Researcher: The target is an HPt domain-containing protein from Bacteroidota: MNSGANHNHFAFSHPFNDQYINELYDNDPILIDETFGDVIREYSPMLQDVFVCYRAGDIRALRSAIHRIKPLLGYVGLTSIQSECQQFESNCERDVFPSLHDDFATLSANLTSAKALIEGEKARLEAFLNSR

The starting nanobody, numbered sequentially, is: QVQLQESGGGLVQAGGSLRLSCAASGTIEWDILSGWYRQAPGKEREFVATILGFGLTRYADSVKGRFTISRDNAKNTVYLQMNSLKPEDTAVYYCAVKAFHGGGGGEFKYYWGQGTQVTVSS

Computed backbone of the complex, before any changes:
Amino acid sequence: MNSGANHNHFAFSHPFNDQYINELYDNDPILIDETFGDVIREYSPMLQDVFVCYRAGDIRALRSAIHRIKPLLGYVGLTSIQSECQQFESNCERDVFPSLHDDFATLSANLTSAKALIEGEKARLEAFLNSR
Amino acid sequence: QVQLQESGGGLVQAGGSLRLSCAASGTIEWDILSGWYRQAPGKEREFVATILGFGLTRYADSVKGRFTISRDNAKNTVYLQMNSLKPEDTAVYYCAVKAFHGGGGGEFKYYWGQGTQVTVSS
Repeated sequence: MNSGANHNHFAFSHPFNDQYINELYDNDPILIDETFGDVIREYSPMLQDVFVCYRAGDIRALRSAIHRIKPLLGYVGLTSIQSECQQFESNCERDVFPSLHDDFATLSANLTSAKALIEGEKARLEAFLNSR
Repeated sequence: QVQLQESGGGLVQAGGSLRLSCAASGTIEWDILSGWYRQAPGKEREFVATILGFGLTRYADSVKGRFTISRDNAKNTVYLQMNSLKPEDTAVYYCAVKAFHGGGGGEFKYYWGQGTQVTVSS
């Protein structure tokens, strides 16, 4: 029977930006899988540093820690969280600490959840690649 | 508005080395990735190496241990050091850059060089 010539396509699930990821990596799922692995390895130390800087009350250091973790979100296509990091950096330049506590509570919850999201999506991608 | 210029290609004997350069003109922030791709006659373009904005690197299995990608931000230049060259490395090598635009929101622009020929004789 004719099965059609189309190969299966892996679609990144919400909240990952599927179109962005595929454009960035030229629809190369092996490169994407390797990149997700690299990001997972680097993520926890950078996230820990964010919390250390926050607990120290050091706004400049906190801004710098957010600046460093921000590109990791972009590399894996969590573009909404990446944008939130960008907004928080801007807020650190303008705002005083009471306002920053609420902004940080929201951002840090999203950053904390992101590692499990990245790991889960990598596992989905690996299962797809292995079934091909 | 960004132009990429590759250089450093040429003819070399098997076992030899070449260093490719990709110089960027215009305003760039190397925030996403820079990379090298190659296309041999009669084949599709394939990934060779990439370097992410914070320095992580990835290589195709066929070049791991032999090729090294690096970046000099002061010169706005990405390099590919190619050692232990084999005849199967013969190809046109293309530099590519993907750079974020806007204030973070998942937008980027995509730039390619014209290519530089690498020929490895047996």

Modeller: All structures and binding effects here are computed, not measured.

Researcher: Binder F54, in CDR2, rests against target P71, L72 and Y75. Will F54->V let the binder engage more strongly?

Modeller: No, about as strongly, by prediction, so the baseline stays. Valine makes no lasting contact, which suggests the ring contributes little in this setting.

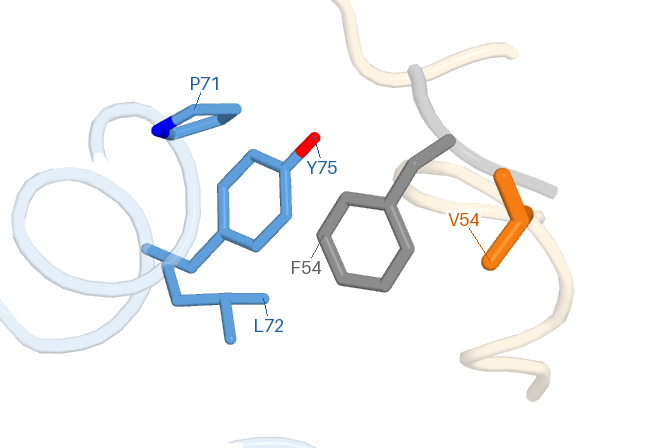
F54->V beside target P71, L72 and Y75, with the old side chain gray, the new one orange and target residues blue. These views use one predicted model apiece and draw its polar contacts as dashes; the text goes by what most predictions agree on, which may be fewer bonds.

Researcher: Binder R58 in CDR2 touches target L31 and E34. In CDR3, F100 meets target Y20 and G74, and F108 meets Y20, E23 and L24. Judge R58->N, F100->T and F108->V together: does binding drop?

Modeller: Yes, predicted binding drops. No reliable pose emerges, so the contacts cannot show which replacement is responsible.

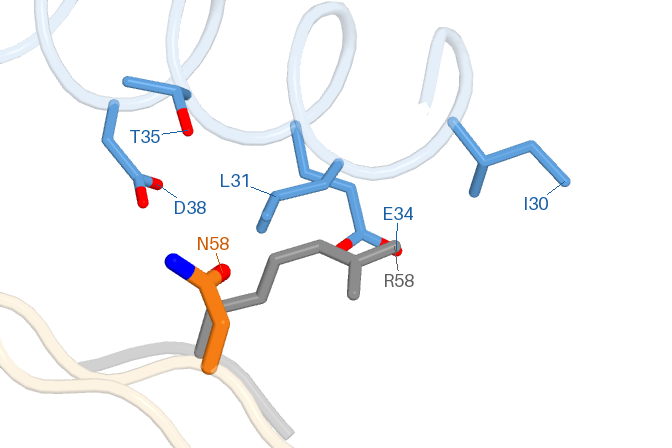
R58->N near target L31, E34 and D38.

Researcher: Next, F54->W and F108->K alter those same contacts, while G106->F changes a CDR3 glycine that grazes target Y20 and T79. Claim: this candidate beats the baseline. Agree or disagree?

Modeller: Disagree; it is predicted to bind far worse. Its placement is uncertain. Added bulk or a charge beside target L24 might interfere, but neither is isolated.

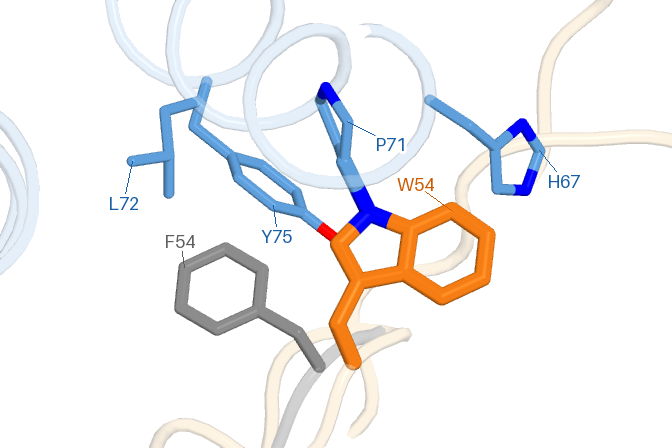
F54->W near target H67, P71, L72 and Y75.

Researcher: In CDR1, binder D31 brushes target Y75, and I32 lies against L24 and Y75. Would you keep D31->Y and I32->T, combined with R58->L at the contact with target L31 and E34?

Modeller: Drop them; modelled binding suffers. Without a dependable pose, the cause remains open.

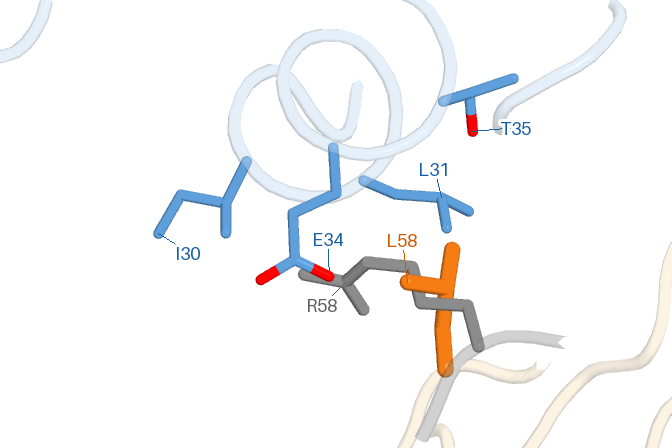
R58->L near target I30, L31, E34 and T35.

Researcher: Binder G105 skims target T79 and S83, while F100 and F108 share target Y20. How does binding shift, if at all, with F100->Q, G105->P and F108->A?

Modeller: The prediction shifts downward, with no trustworthy arrangement to inspect. Removing both rings or stiffening CDR3 could be the cost.

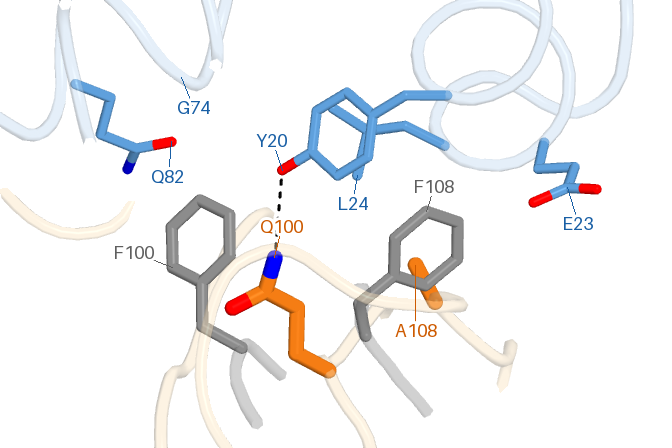
F100->Q and F108->A near target Y20, E23, L24 and G74.

Researcher: Any benefit from F108->V alone, where the ring touches target Y20, E23 and L24?

Modeller: Yes, a large predicted benefit, and this becomes the baseline. Valine keeps those neighbours, while the backbones of binder G102 and G105 gain hydrogen bonds to target Q82 and N17, respectively. A compact hydrophobic side chain may let CDR3 settle better. The earlier loss involving this replacement therefore probably comes from its companions, R58->N or F100->T.

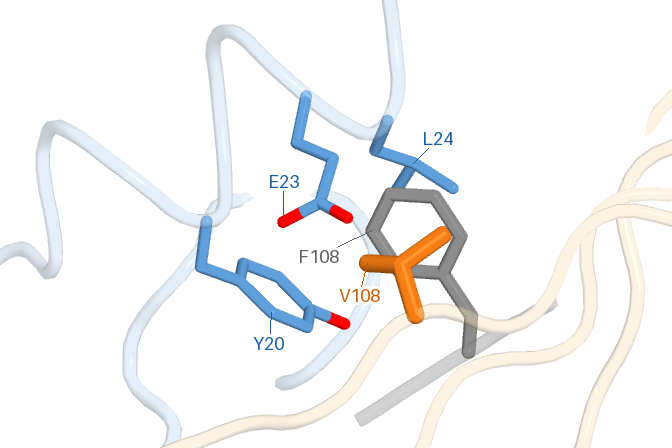
F108->V beside target Y20, E23 and L24.

Researcher: Binder L56 in CDR2 now touches target E34 and T35. Y110 in CDR3 leans on target E23 and hydrogen-bonds to its backbone. Will L56->I with Y110->T strengthen engagement?

Modeller: Yes, stronger binding is predicted, and both join the baseline. I56 meets target D38, while T110 has no stable partner. Binder L33 gains target Y75, R58 switches its salt bridge from target D28 to D38, and K98 loses a hydrogen bond to target L24's backbone. The rearrangement may outweigh the losses, but neither replacement earns separate credit.

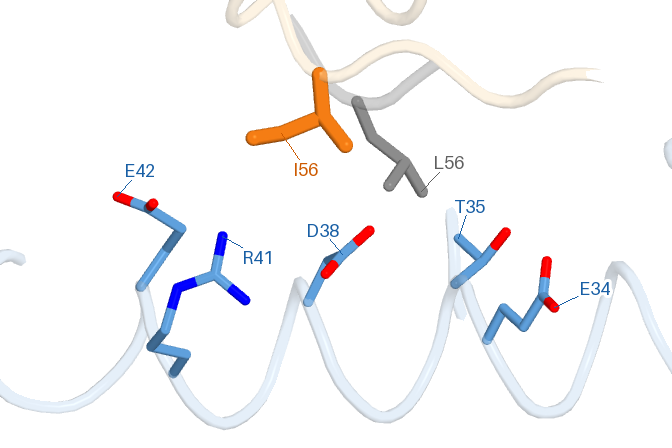
L56->I near target E34, T35, D38 and E42.

Researcher: Binder G102 has that backbone bond to target Q82, and G106 lightly touches N17, Y20 and T79. Judge G102->I with G106->P: does binding drop?

Modeller: Yes, sharply, in the prediction. I102 reaches target Q86 and P106 presses on Y20, but the Q82 bond disappears, as does binder L33's contact with target Y75. The loop may need backbone shapes that glycine adopts most easily.

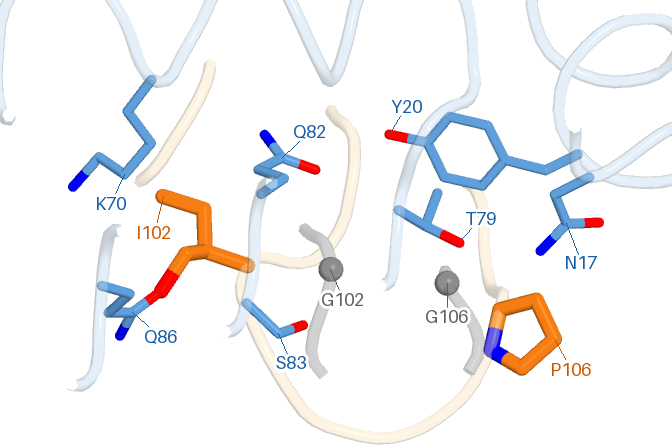
G102->I and G106->P near target Y20, Q82 and Q86.

Researcher: Binder F100 now nestles among target Y20, L24, G74 and Y75. Claim: F100->T improves on the baseline. Agree?

Modeller: Disagree; computed binding is far worse. Threonine retains only Y20 and the binder moves, separating its D31, L33 and G102 from target P71, Y75 and Q82, respectively. The ring likely anchors the pose by spanning this patch.

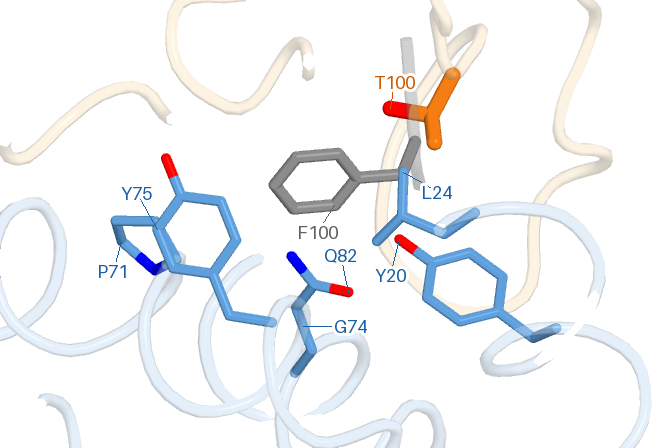
F100->T among target Y20, L24, G74 and Y75.

Researcher: Binder D31 now contacts target P71. Would you keep D31->E paired with F100->L at that same patch?

Modeller: Drop the pair; predicted binding suffers greatly. Leucine also retains only target Y20, and E31 just brushes Y75. In the shifted pose, binder W30 and I32 gain contacts, but L33 loses target Y75 and R58 loses E34 and D38. Hydrophobicity alone seems insufficient at position 100, although D31->E may contribute.

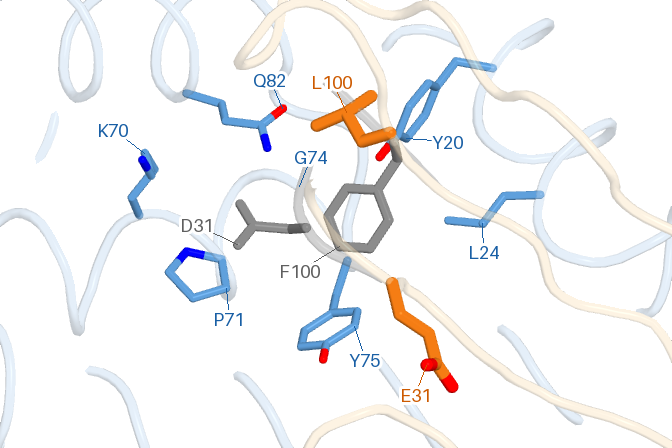
F100->L and D31->E near target Y20, L24, P71 and Y75.

Researcher: Binder G106 only grazes target N17, Y20 and T79. Can you tell me how binding shifts, if at all, with G106->L?

Modeller: It shifts steeply downward in the model. Leucine scarcely reaches N17, and binder G102 loses its bond to target Q82. This glycine probably matters through loop shape more than direct contact.

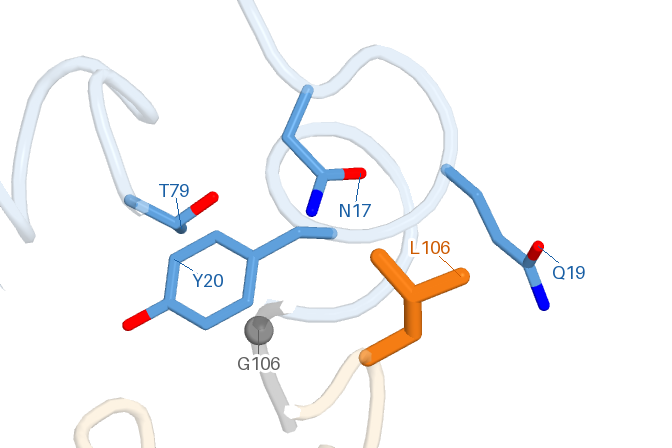
G106->L near target N17, Y20 and T79.

Researcher: Binder F54 currently sits against target L72 and Y75. Any benefit from F54->K?

Modeller: None; it is a predicted liability. Lysine finds no lasting partner. Binder L33 loses target Y75, while R58 trades its target D38 salt bridge for D28 and touches I30. Since valine loses the ring's contacts harmlessly in the starting design, lysine's charge or these wider changes may be responsible.

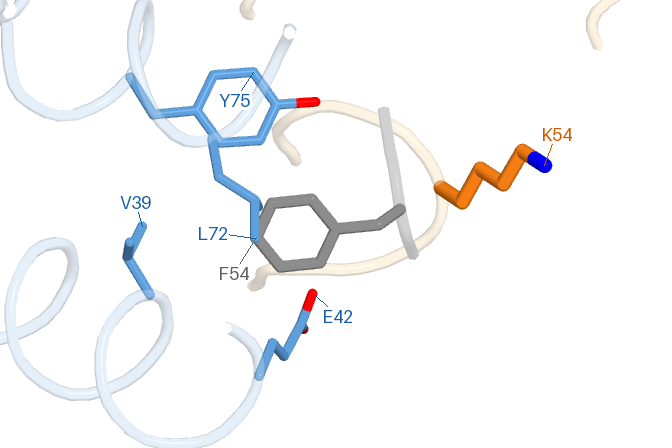
F54->K near target V39, E42, L72 and Y75.

Researcher: Binder K98 in CDR3 forms a salt bridge with target D26, touches L24 and hydrogen-bonds to E23's backbone. Will K98->H make the binder engage more strongly?

Modeller: No, less strongly, according to the prediction. Histidine keeps only L24, and binder framework residue Y37 loses its hydrogen bond to target D26. Shorter and mostly neutral, histidine probably lacks the reach and charge this acidic site favors.

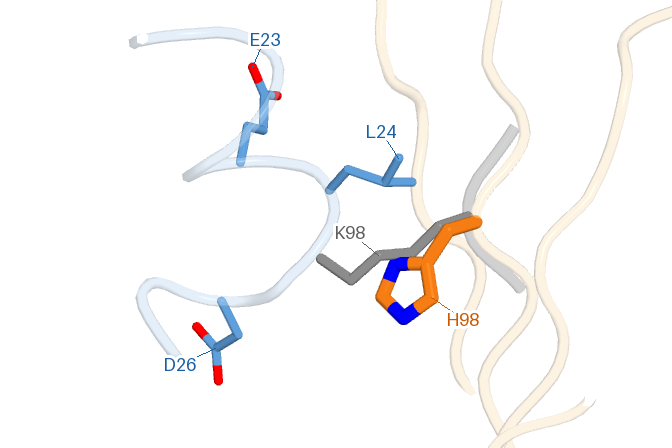
K98->H beside target E23, L24 and D26.

Researcher: Binder G55 has no steady partner, F54 meets target L72 and Y75, and G106 skims N17, Y20 and T79. Judge F54->Y, G55->D and G106->P: does binding drop?

Modeller: Yes, a large drop is predicted. The pose moves, leaving Y54 unengaged, D55 near target E42, and P106 grazing N17 and Y20. Binder I56 trades target D38 for Y75, while L33 loses Y75 and Y37 loses D26. Repulsion between acids and the loss of G106 are both plausible causes.

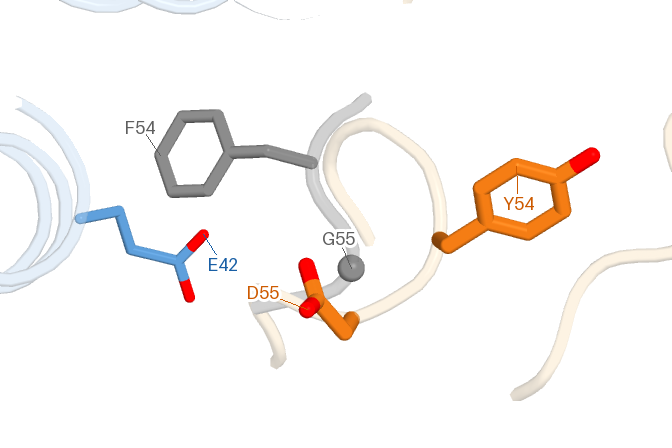
F54->Y and G55->D near target E42, with the old binder overlaid on the new pose.

Researcher: Binder G53's backbone hydrogen-bonds to target Y75, F54 touches L72 and Y75, and E107 brushes Y20. Claim: G53->L, F54->Y and E107->S together beat the baseline. Agree or disagree?

Modeller: Agree, this candidate is predicted to bind better and becomes the baseline. L53 keeps the backbone bond and adds target P71. Y54 lies against target M46, R68 and L72, hydrogen-bonding to R68's backbone, while S107 still only brushes Y20. Fuller CDR2 packing may explain the gain, though no replacement is isolated.

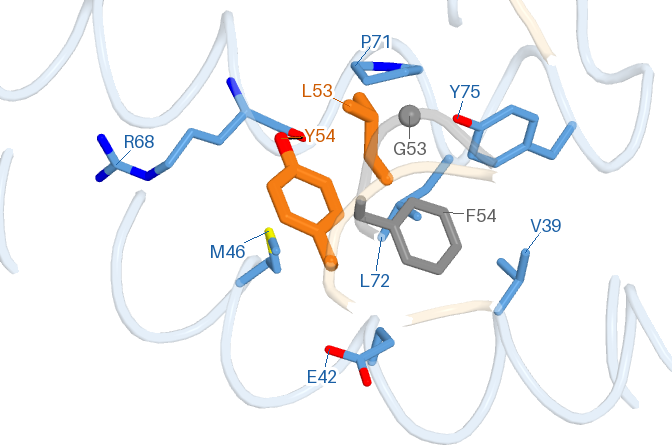
F54->Y and G53->L near target M46, R68, P71, L72 and Y75.

Researcher: Which design is best overall?

Modeller: The one carrying G53->L, F54->Y, L56->I, E107->S, F108->V and Y110->T. It has a confidently modelled interface and far better predicted binding than the start: QVQLQESGGGLVQAGGSLRLSCAASGTIEWDILSGWYRQAPGKEREFVATILLYGITRYADSVKGRFTISRDNAKNTVYLQMNSLKPEDTAVYYCAVKAFHGGGGGSVKTYWGQGTQVTVSS

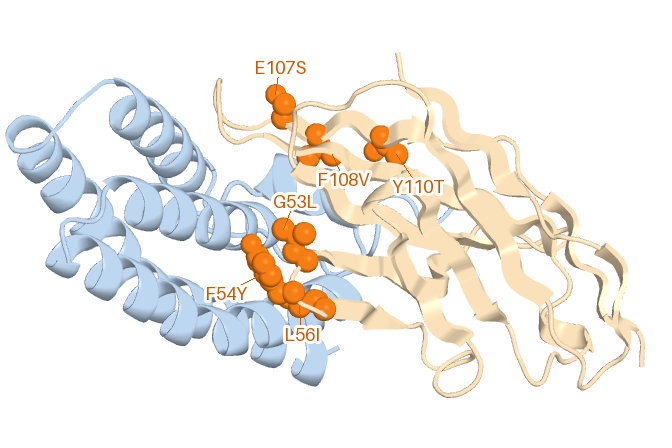
The final complex, with the target pale blue, the binder pale orange and changed side chains as orange spheres.

Researcher: What does this target want from a binder?

Modeller: The predictions favor hydrophobic cover over target Y20, L24 and Y75, with binder F100's aromatic ring and compact V108, supported by L33 and L52. Long, positive side chains suit the acidic surroundings: binder K98 pairs with target D26, and R58, never changed alone, with E34 and D38. In CDR2, they favor L53 and Y54 as part of a combination, reaching target P71 and L72.

They also favor glycine at binder 106, and probably at 102 and 105, whose backbones bond to target Q82 and N17. They argue against shrinking binder F100, swapping K98 for histidine, placing lysine at 54, crowding or stiffening the glycine stretch and, more tentatively, putting an acid beside target E42.